The target is the cyanophage baseplate Pam3 plug gp18 domain-containing protein from Thorsellia anophelis DSM 18579.

Target sequence: MLKIPLDRDAYFQQSFELSPDYRIQITFRFNSIATDWMIDVFDYHLQRYVAQGVALVVGVPLLWRHPIDYFFLLNDLSGLDIDPFSVNDLANRFEFYVLMKNELKA

Starting minibinder sequence: GEEEFDEAIEEMVDFLRDYVEKKGKKSFSEPSREFEDDDDEEDIEDVLQMAKSERKNPDSRKALYVKLRRVFRRFARRLLRRR

Predicted starting complex, target first:
């Protein structure tokens, strides 16, 4: 389980290795019209986007049904369980994690 | 059309089915790992039953979504505490 850094910008990218030689890039972008946050996930091992335009919602195992070995979880530290709706609230209220799907088994 | 609720519901339901399937096997795994609150197991059974008996109207799907999000908040807290 890795904690993904969140920036205070309306658009930013985070790249990191899930494991040796397995790198992904996540693009975070705020939609000021819909007032929601989205991510795009590029997988360097697979050399493609595994998902684009995925809404950031609290408590949903994002990308669980996708044919990849990882998924994402957004946690609201305030406990209000309100999805991020402004540029400022993502980095201020939330933690974002990537987990390997096998971490949930015994 | 694809609704945000519908996709999120499917993600959460599939996750819970996988969880229950592993736990329901009653393998001789360590019991401390299967130590769960009774309220959590009842809530999981309730939401899976709601998903099976699914009423094909927006109010029923919204109620299912809300309940699933509550159940998953508890699981997220446990995953983070295991660190």
């Amino acid at each position: 389980m890795l904690k993904i850094p969140l920036d205070r910008d309306a658009y930013f990218q985070q790249s990191f290795e899930l494991s040796p030689d397995y790198r992904i890039q996540i693009t975070f972008r705020f939609n000021s019209i819909a007032t929601d946050w989205m991510i795009d996930v590029f997988d360097y091992h697979l050399q493609r986007y595994v998902a684009q335009g995925v809404a950031l919602v609290v408590g949903v195992p994002l990308l669980w049904r996708h044919p990849i070995d990882y998924f994402f979880l957004l946690n609201d530290l305030s406990g209000l369980d309100i999805d991020p709706f402004s540029v400022n609230d993502l980095a201020n209220r939330f933690e974002f994690y990537v987990l390997m799907k096998n971490e949930l088994k015994a | 059309g694809e609704e945000e609720f519908d996709e999120a519901i499917e993600e959460m339901v599939d996750f819970l089915r996988d969880y229950v399937e592993k736990k329901g096997k009653k393998s001789f795994s360590e019991p401390s790992r299967e130590f769960e609150d009774d309220d959590d197991e009842e809530d999981i059974e309730d939401v899976l039953q709601m998903a099976k008996s699914e009423r094909k109207n927006p109010d029923s799907r919204k109620a299912l979504y809300v309940k699933l999000r509550r159940v998953f908040r508890r699981f997220a807290r446990r995953l983070l505490r295991r660190r």

All structures and effects described here come from computation, not from experiment.

## Step 1: L79I

With L79I in place, predicted binding is stronger than for the starting design. In binder helix 3, leucine packs against target L99 and L104, whereas isoleucine reaches L73 and L104. Its branched shape may suit this hydrophobic patch better. Binder E11 also gains packing and a backbone hydrogen bond with target L63, while binder R69 stops packing on target V58. This design becomes the baseline.

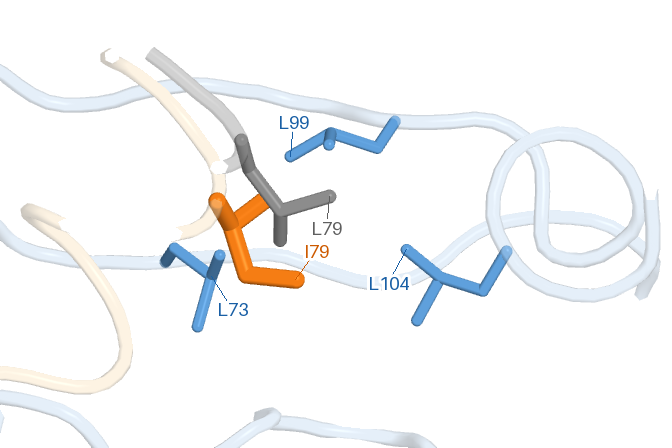
L79I beside target L73, L99 and L104, with the old side chain in gray, the new one in orange and target residues in blue. Dashes in these pictures mark polar contacts in a single prediction; the discussion ignores those that don't recur across predictions.

## Step 2: D18L

The binder is modified by D18L, and its predicted affinity falls. The helix 1 aspartate packs against target W64 and hydrogen-bonds to it. Leucine's side chain cannot form that bond, which may be why the variant has no reliable binding pose. The baseline stays.

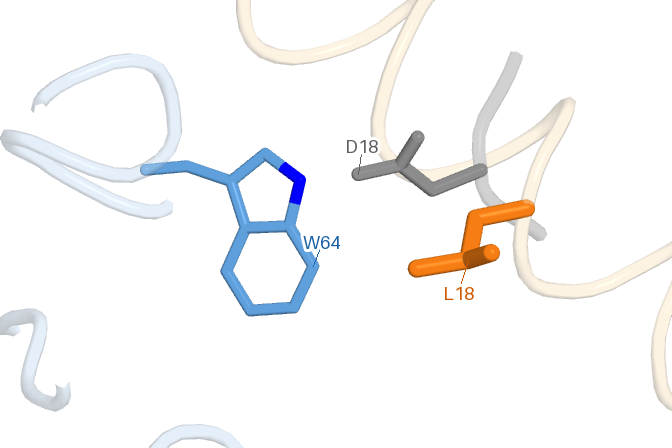
D18L beside target W64.

## Step 3: E10S/R77V

Consider E10S/R77V. Relative to the baseline, computed affinity is lowered. Binder E10 forms a salt bridge with target R65, while binder R77 only grazes target N75, D76 and G79. The variant cannot be placed with confidence. Losing the salt bridge is a plausible cause, but the mutations are not separated, and neither is kept.

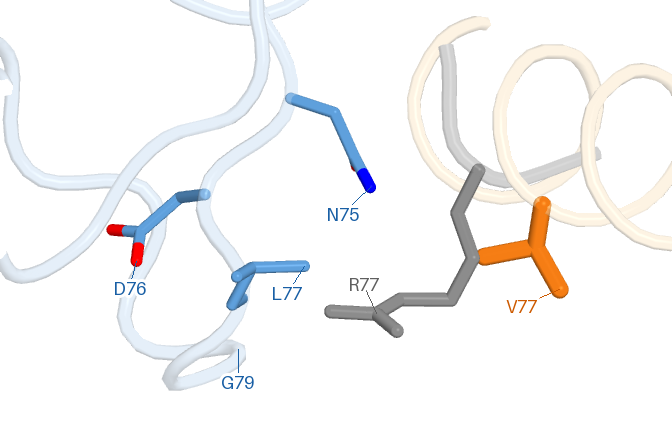
R77V near target N75, D76, L77 and G79.

## Step 4: R77F

With R77F in place, modelled binding is weaker than for the baseline. The helix 3 arginine's light contacts hardly explain this, and phenylalanine's position is uncertain because the whole pose is. A positive charge near target D76 may help more than those contacts suggest. R77 stays.

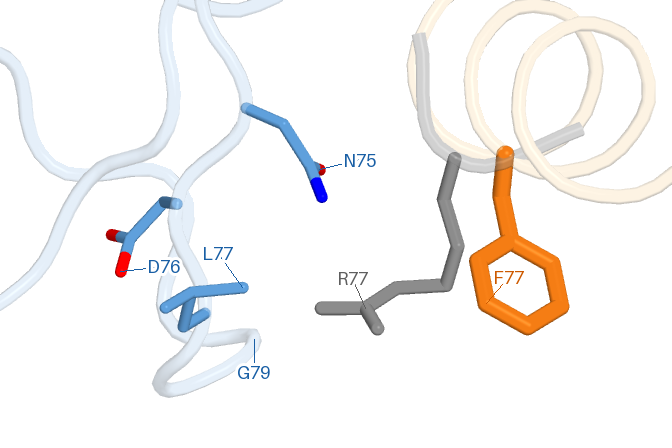
R77F near target N75, D76, L77 and G79.

## Step 5: E34R

E34R reverses a charge in a binder loop, and predicted affinity falls. Neither side chain touches the target consistently. Binder I79 loses its packing on target L73, but the contacts offer no direct link to the mutation, which is dropped.

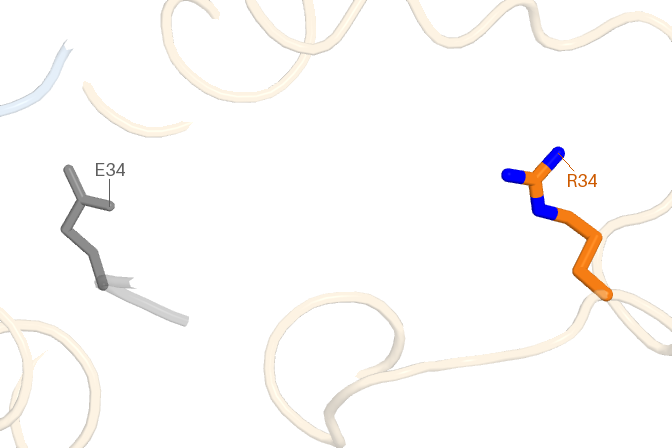
E34R, with the old binder laid onto the new pose and no target residue close enough to draw.

## Step 6: I79Y

Consider I79Y. Expected affinity is lower than the baseline's. Isoleucine sits against target L73 and L104, while the tyrosine variant finds no dependable pose. A large ring with a hydroxyl probably fits poorly where leucine and isoleucine both pack. I79 stays.

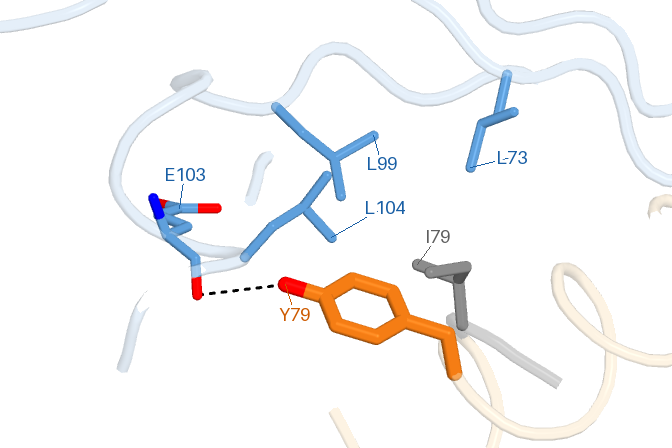
I79Y among target L73, L99, E103 and L104.

## Step 7: E7Q/R69I

With E7Q/R69I in place, predicted binding is far weaker than for the baseline. Binder E7 only brushes target V54, but R69 in helix 3 hydrogen-bonds to the backbone of target V58 and forms a salt bridge with target D83. Isoleucine can do neither, and the complex is not confidently modelled. R69I is the likelier cause, though it is not tested alone. Both mutations are dropped.

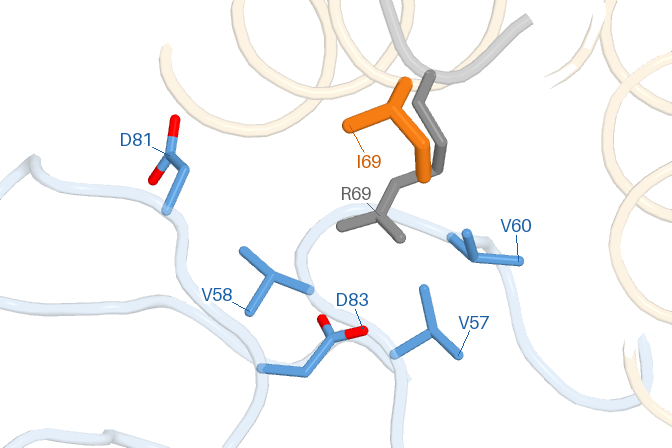
R69I near target V57, V58, V60, D81 and D83.

## Step 8: M12I

M12I modifies helix 1, and computed affinity holds steady. Both side chains pack on target V60, suggesting that either hydrophobic shape serves. Binder F72 gains contact with target V60 and L73, while binder I79 loses target L73 and binder R83 loses target M1. The baseline keeps M12.

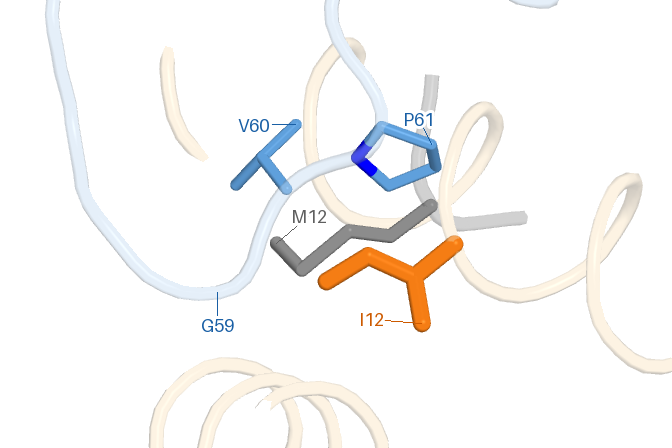
M12I beside target G59, V60 and P61.

## Step 9: R73K/L80M

Consider R73K/L80M, both in helix 3. Predicted affinity is lowered relative to the baseline. Lysine forms a salt bridge with target D81, which arginine hardly touches. Methionine keeps leucine's packing on target N75 and Y97 but loses M1, and binder E11 loses its hold on target L63. These losses may outweigh the new salt bridge. Neither mutation is kept.

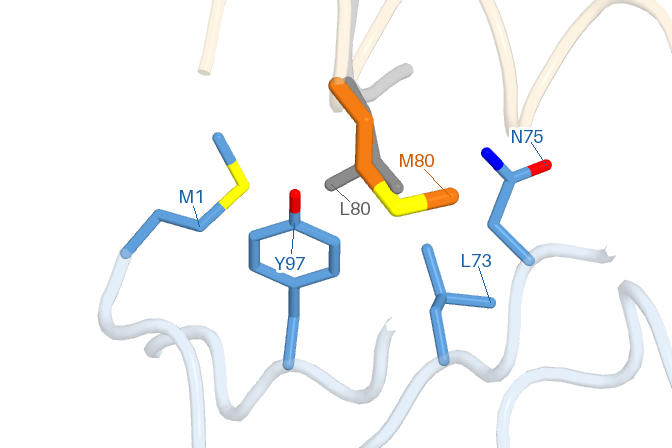
L80M among target M1, L73, N75 and Y97.

## Step 10: E11K/R69W

With E11K/R69W in place, modelled binding is far weaker than for the baseline, and no trustworthy pose emerges. Binder E11 hydrogen-bonds to the backbone of target L63, W64 and R65. Lysine cannot accept such bonds and brings positive charge toward R65, while tryptophan cannot replace binder R69's salt bridge with target D83. Either change could be responsible, and both are dropped.

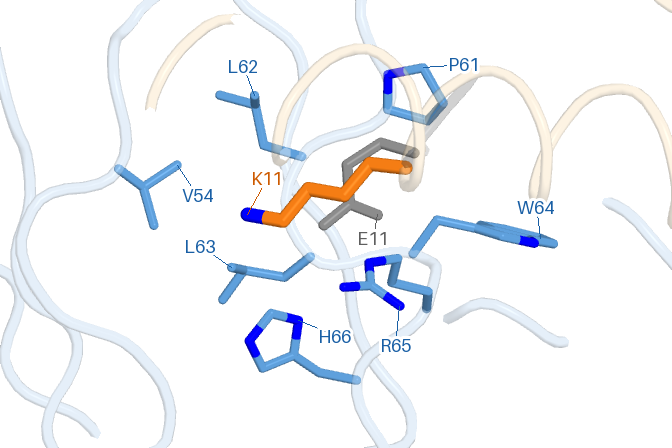
E11K by the target loop from P61 to H66, with the variant laid onto the earlier design's pose.

## Step 11: E11Y

The binder takes on E11Y, and its predicted affinity falls. Tyrosine packs on target V60, P61 and R65 and bonds to the backbone of P61 and W64, but loses glutamate's bonds to L63 and R65. The pose shifts, costing binder E10 its packing on target R65 and binder D18 its bond to target W64. The ring seems too bulky to sit as glutamate does. The baseline stays.

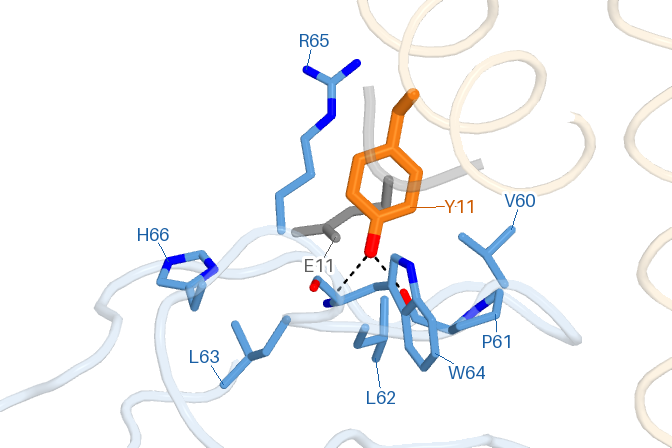
E11Y against the target loop from V60 to H66.

## Step 12: E11Q

Consider E11Q. Computed affinity is lower than the baseline's. Glutamine keeps the backbone bonds to target L63 and W64 but loses the one to R65, along with packing on L63. Binder I79 also loses target L73. Since the size is nearly unchanged, the loop probably prefers a charged carboxylate, whose oxygens can both accept hydrogen bonds. The mutation is dropped.

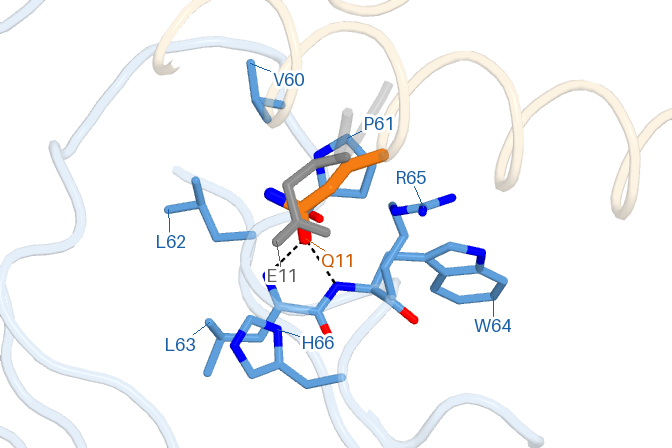
E11Q against the target loop from V60 to H66.

## Step 13: K22L

With K22L in place, predicted binding is weaker than for the baseline. Lysine and leucine both pack on target K105 from this helix 1 position, so the contacts do not explain the difference. K22 stays.

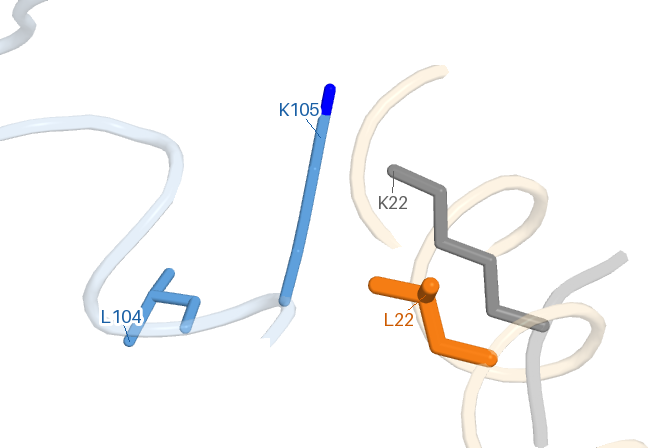
K22L beside target L104 and K105.

## Step 14: E4Y/F15V

E4Y/F15V alters helix 1, and expected affinity holds steady. Tyrosine removes a negative charge near target D36 and packs on target V57 instead of A55. Valine keeps phenylalanine's contacts with target P61 and W64 but no longer reaches L104. Nearby binder residues gain packing on target V60 and P61 and lose some contact with L63 and R65. Gains and losses may cancel, and the baseline stays.

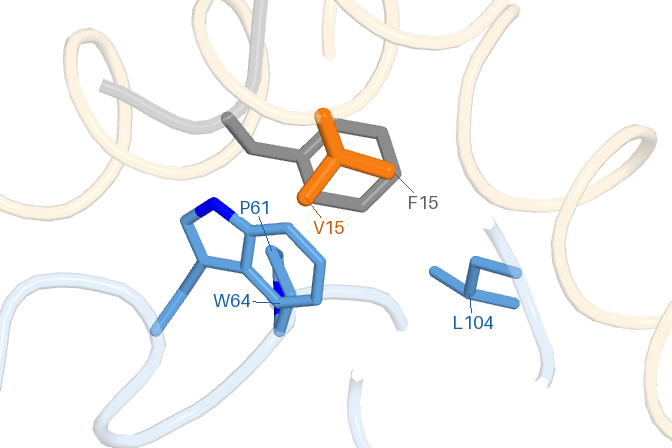
F15V beside target P61, W64 and L104.

## Step 15: E11D/R70K

Consider E11D/R70K. Relative to the baseline, predicted affinity is greatly raised. Aspartate keeps the backbone bonds to target L63, W64 and R65, and packs on L62 and L63 rather than L63 and R65. Binder E7 gains a salt bridge with target R65, while binder D18 stops packing on target W64. The shorter acid may seat helix 1 better against the loop. Neither residue at binder position 70 makes steady contact, which points toward E11D without proving it. Both mutations enter the baseline.

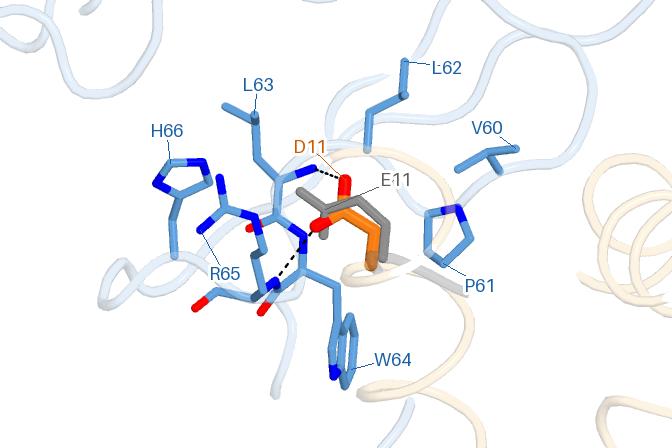
E11D against the target loop from V60 to H66.

## Step 16: K22W/R77Y

With K22W/R77Y in place, modelled binding is about the same as for the new baseline. There, binder K22 bonds to the backbone of target L104, and binder R77 forms a salt bridge with target D81. Both interactions go, as does binder R73's packing on D81. Tyrosine only skims target N75, but tryptophan packs on L104 as well as K105, which may compensate. Neither mutation is kept.

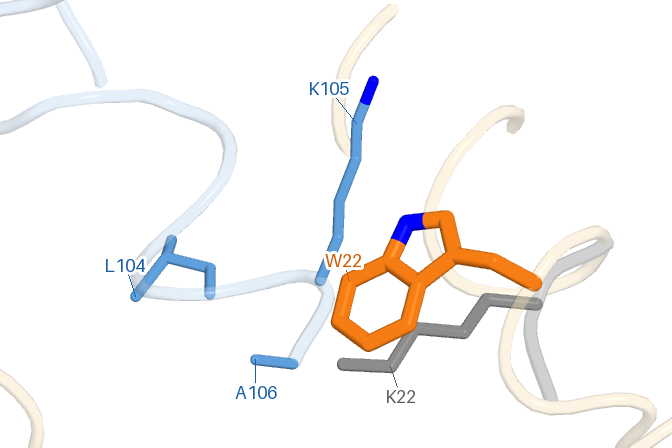
K22W beside target L104, K105 and A106.

## Step 17: D18E/S60A

The binder is modified by D18E/S60A, and computed affinity holds steady. Glutamate keeps the hydrogen bond to target W64, packs against it and adds a salt bridge with target K105. Binder position 60 has no steady contact either way, and binder A76 loses its packing on target N75. The added contacts bring no net gain, so the baseline stays.

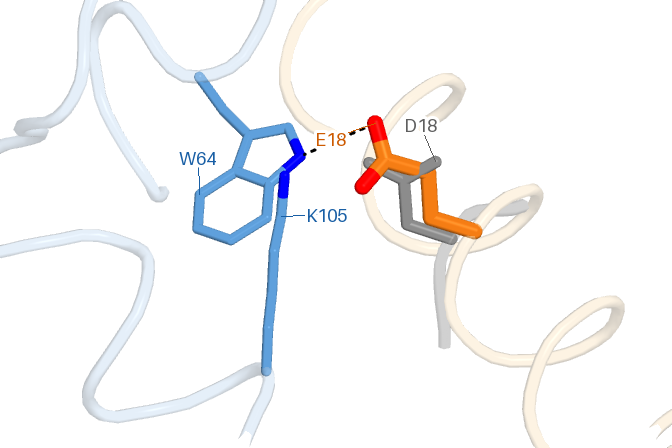
D18E beside target W64 and K105.

## Final design

The best design is that of step 15, carrying E11D/R70K/L79I. Its interface is confidently modelled, and its predicted binding is far stronger than the starting design's.

Final sequence: GEEEFDEAIEDMVDFLRDYVEKKGKKSFSEPSREFEDDDDEEDIEDVLQMAKSERKNPDSRKALYVKLRKVFRRFARRILRRR

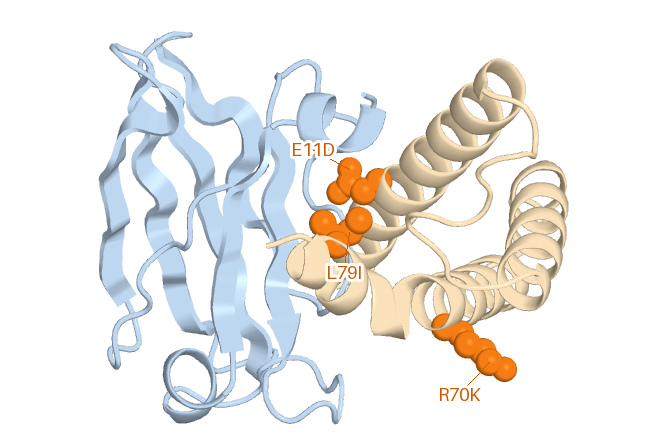
The final complex, with the target in pale blue, the binder in pale orange and the side chains that differ from the start as orange spheres.

## What the target wants

The predictions favor an acidic face on helix 1. Binder position 11 needs a carboxylate for the backbone of target L63 to R65, and the best design uses aspartate. Binder E7 and E10 pair with target R65, and position 18 suits an acid that hydrogen-bonds to target W64.

On helix 3, they favor isoleucine at 79 against target L73 and L104, and keeping L80 against target M1, N75 and Y97. R69, which links target V58 and D83, also looks important, though it is only ever changed alongside another residue. Binder positions 12 and 15 supply hydrophobic packing on target V60, P61 and W64 and appear more tolerant of shape.

The predictions argue against glutamine or tyrosine at binder position 11, leucine at 18 or 22, phenylalanine at 77, tyrosine at 79 and arginine at 34. Less certainly, they disfavor lysine at 11 and hydrophobic replacements for R69. An added salt bridge is no guarantee of stronger predicted binding.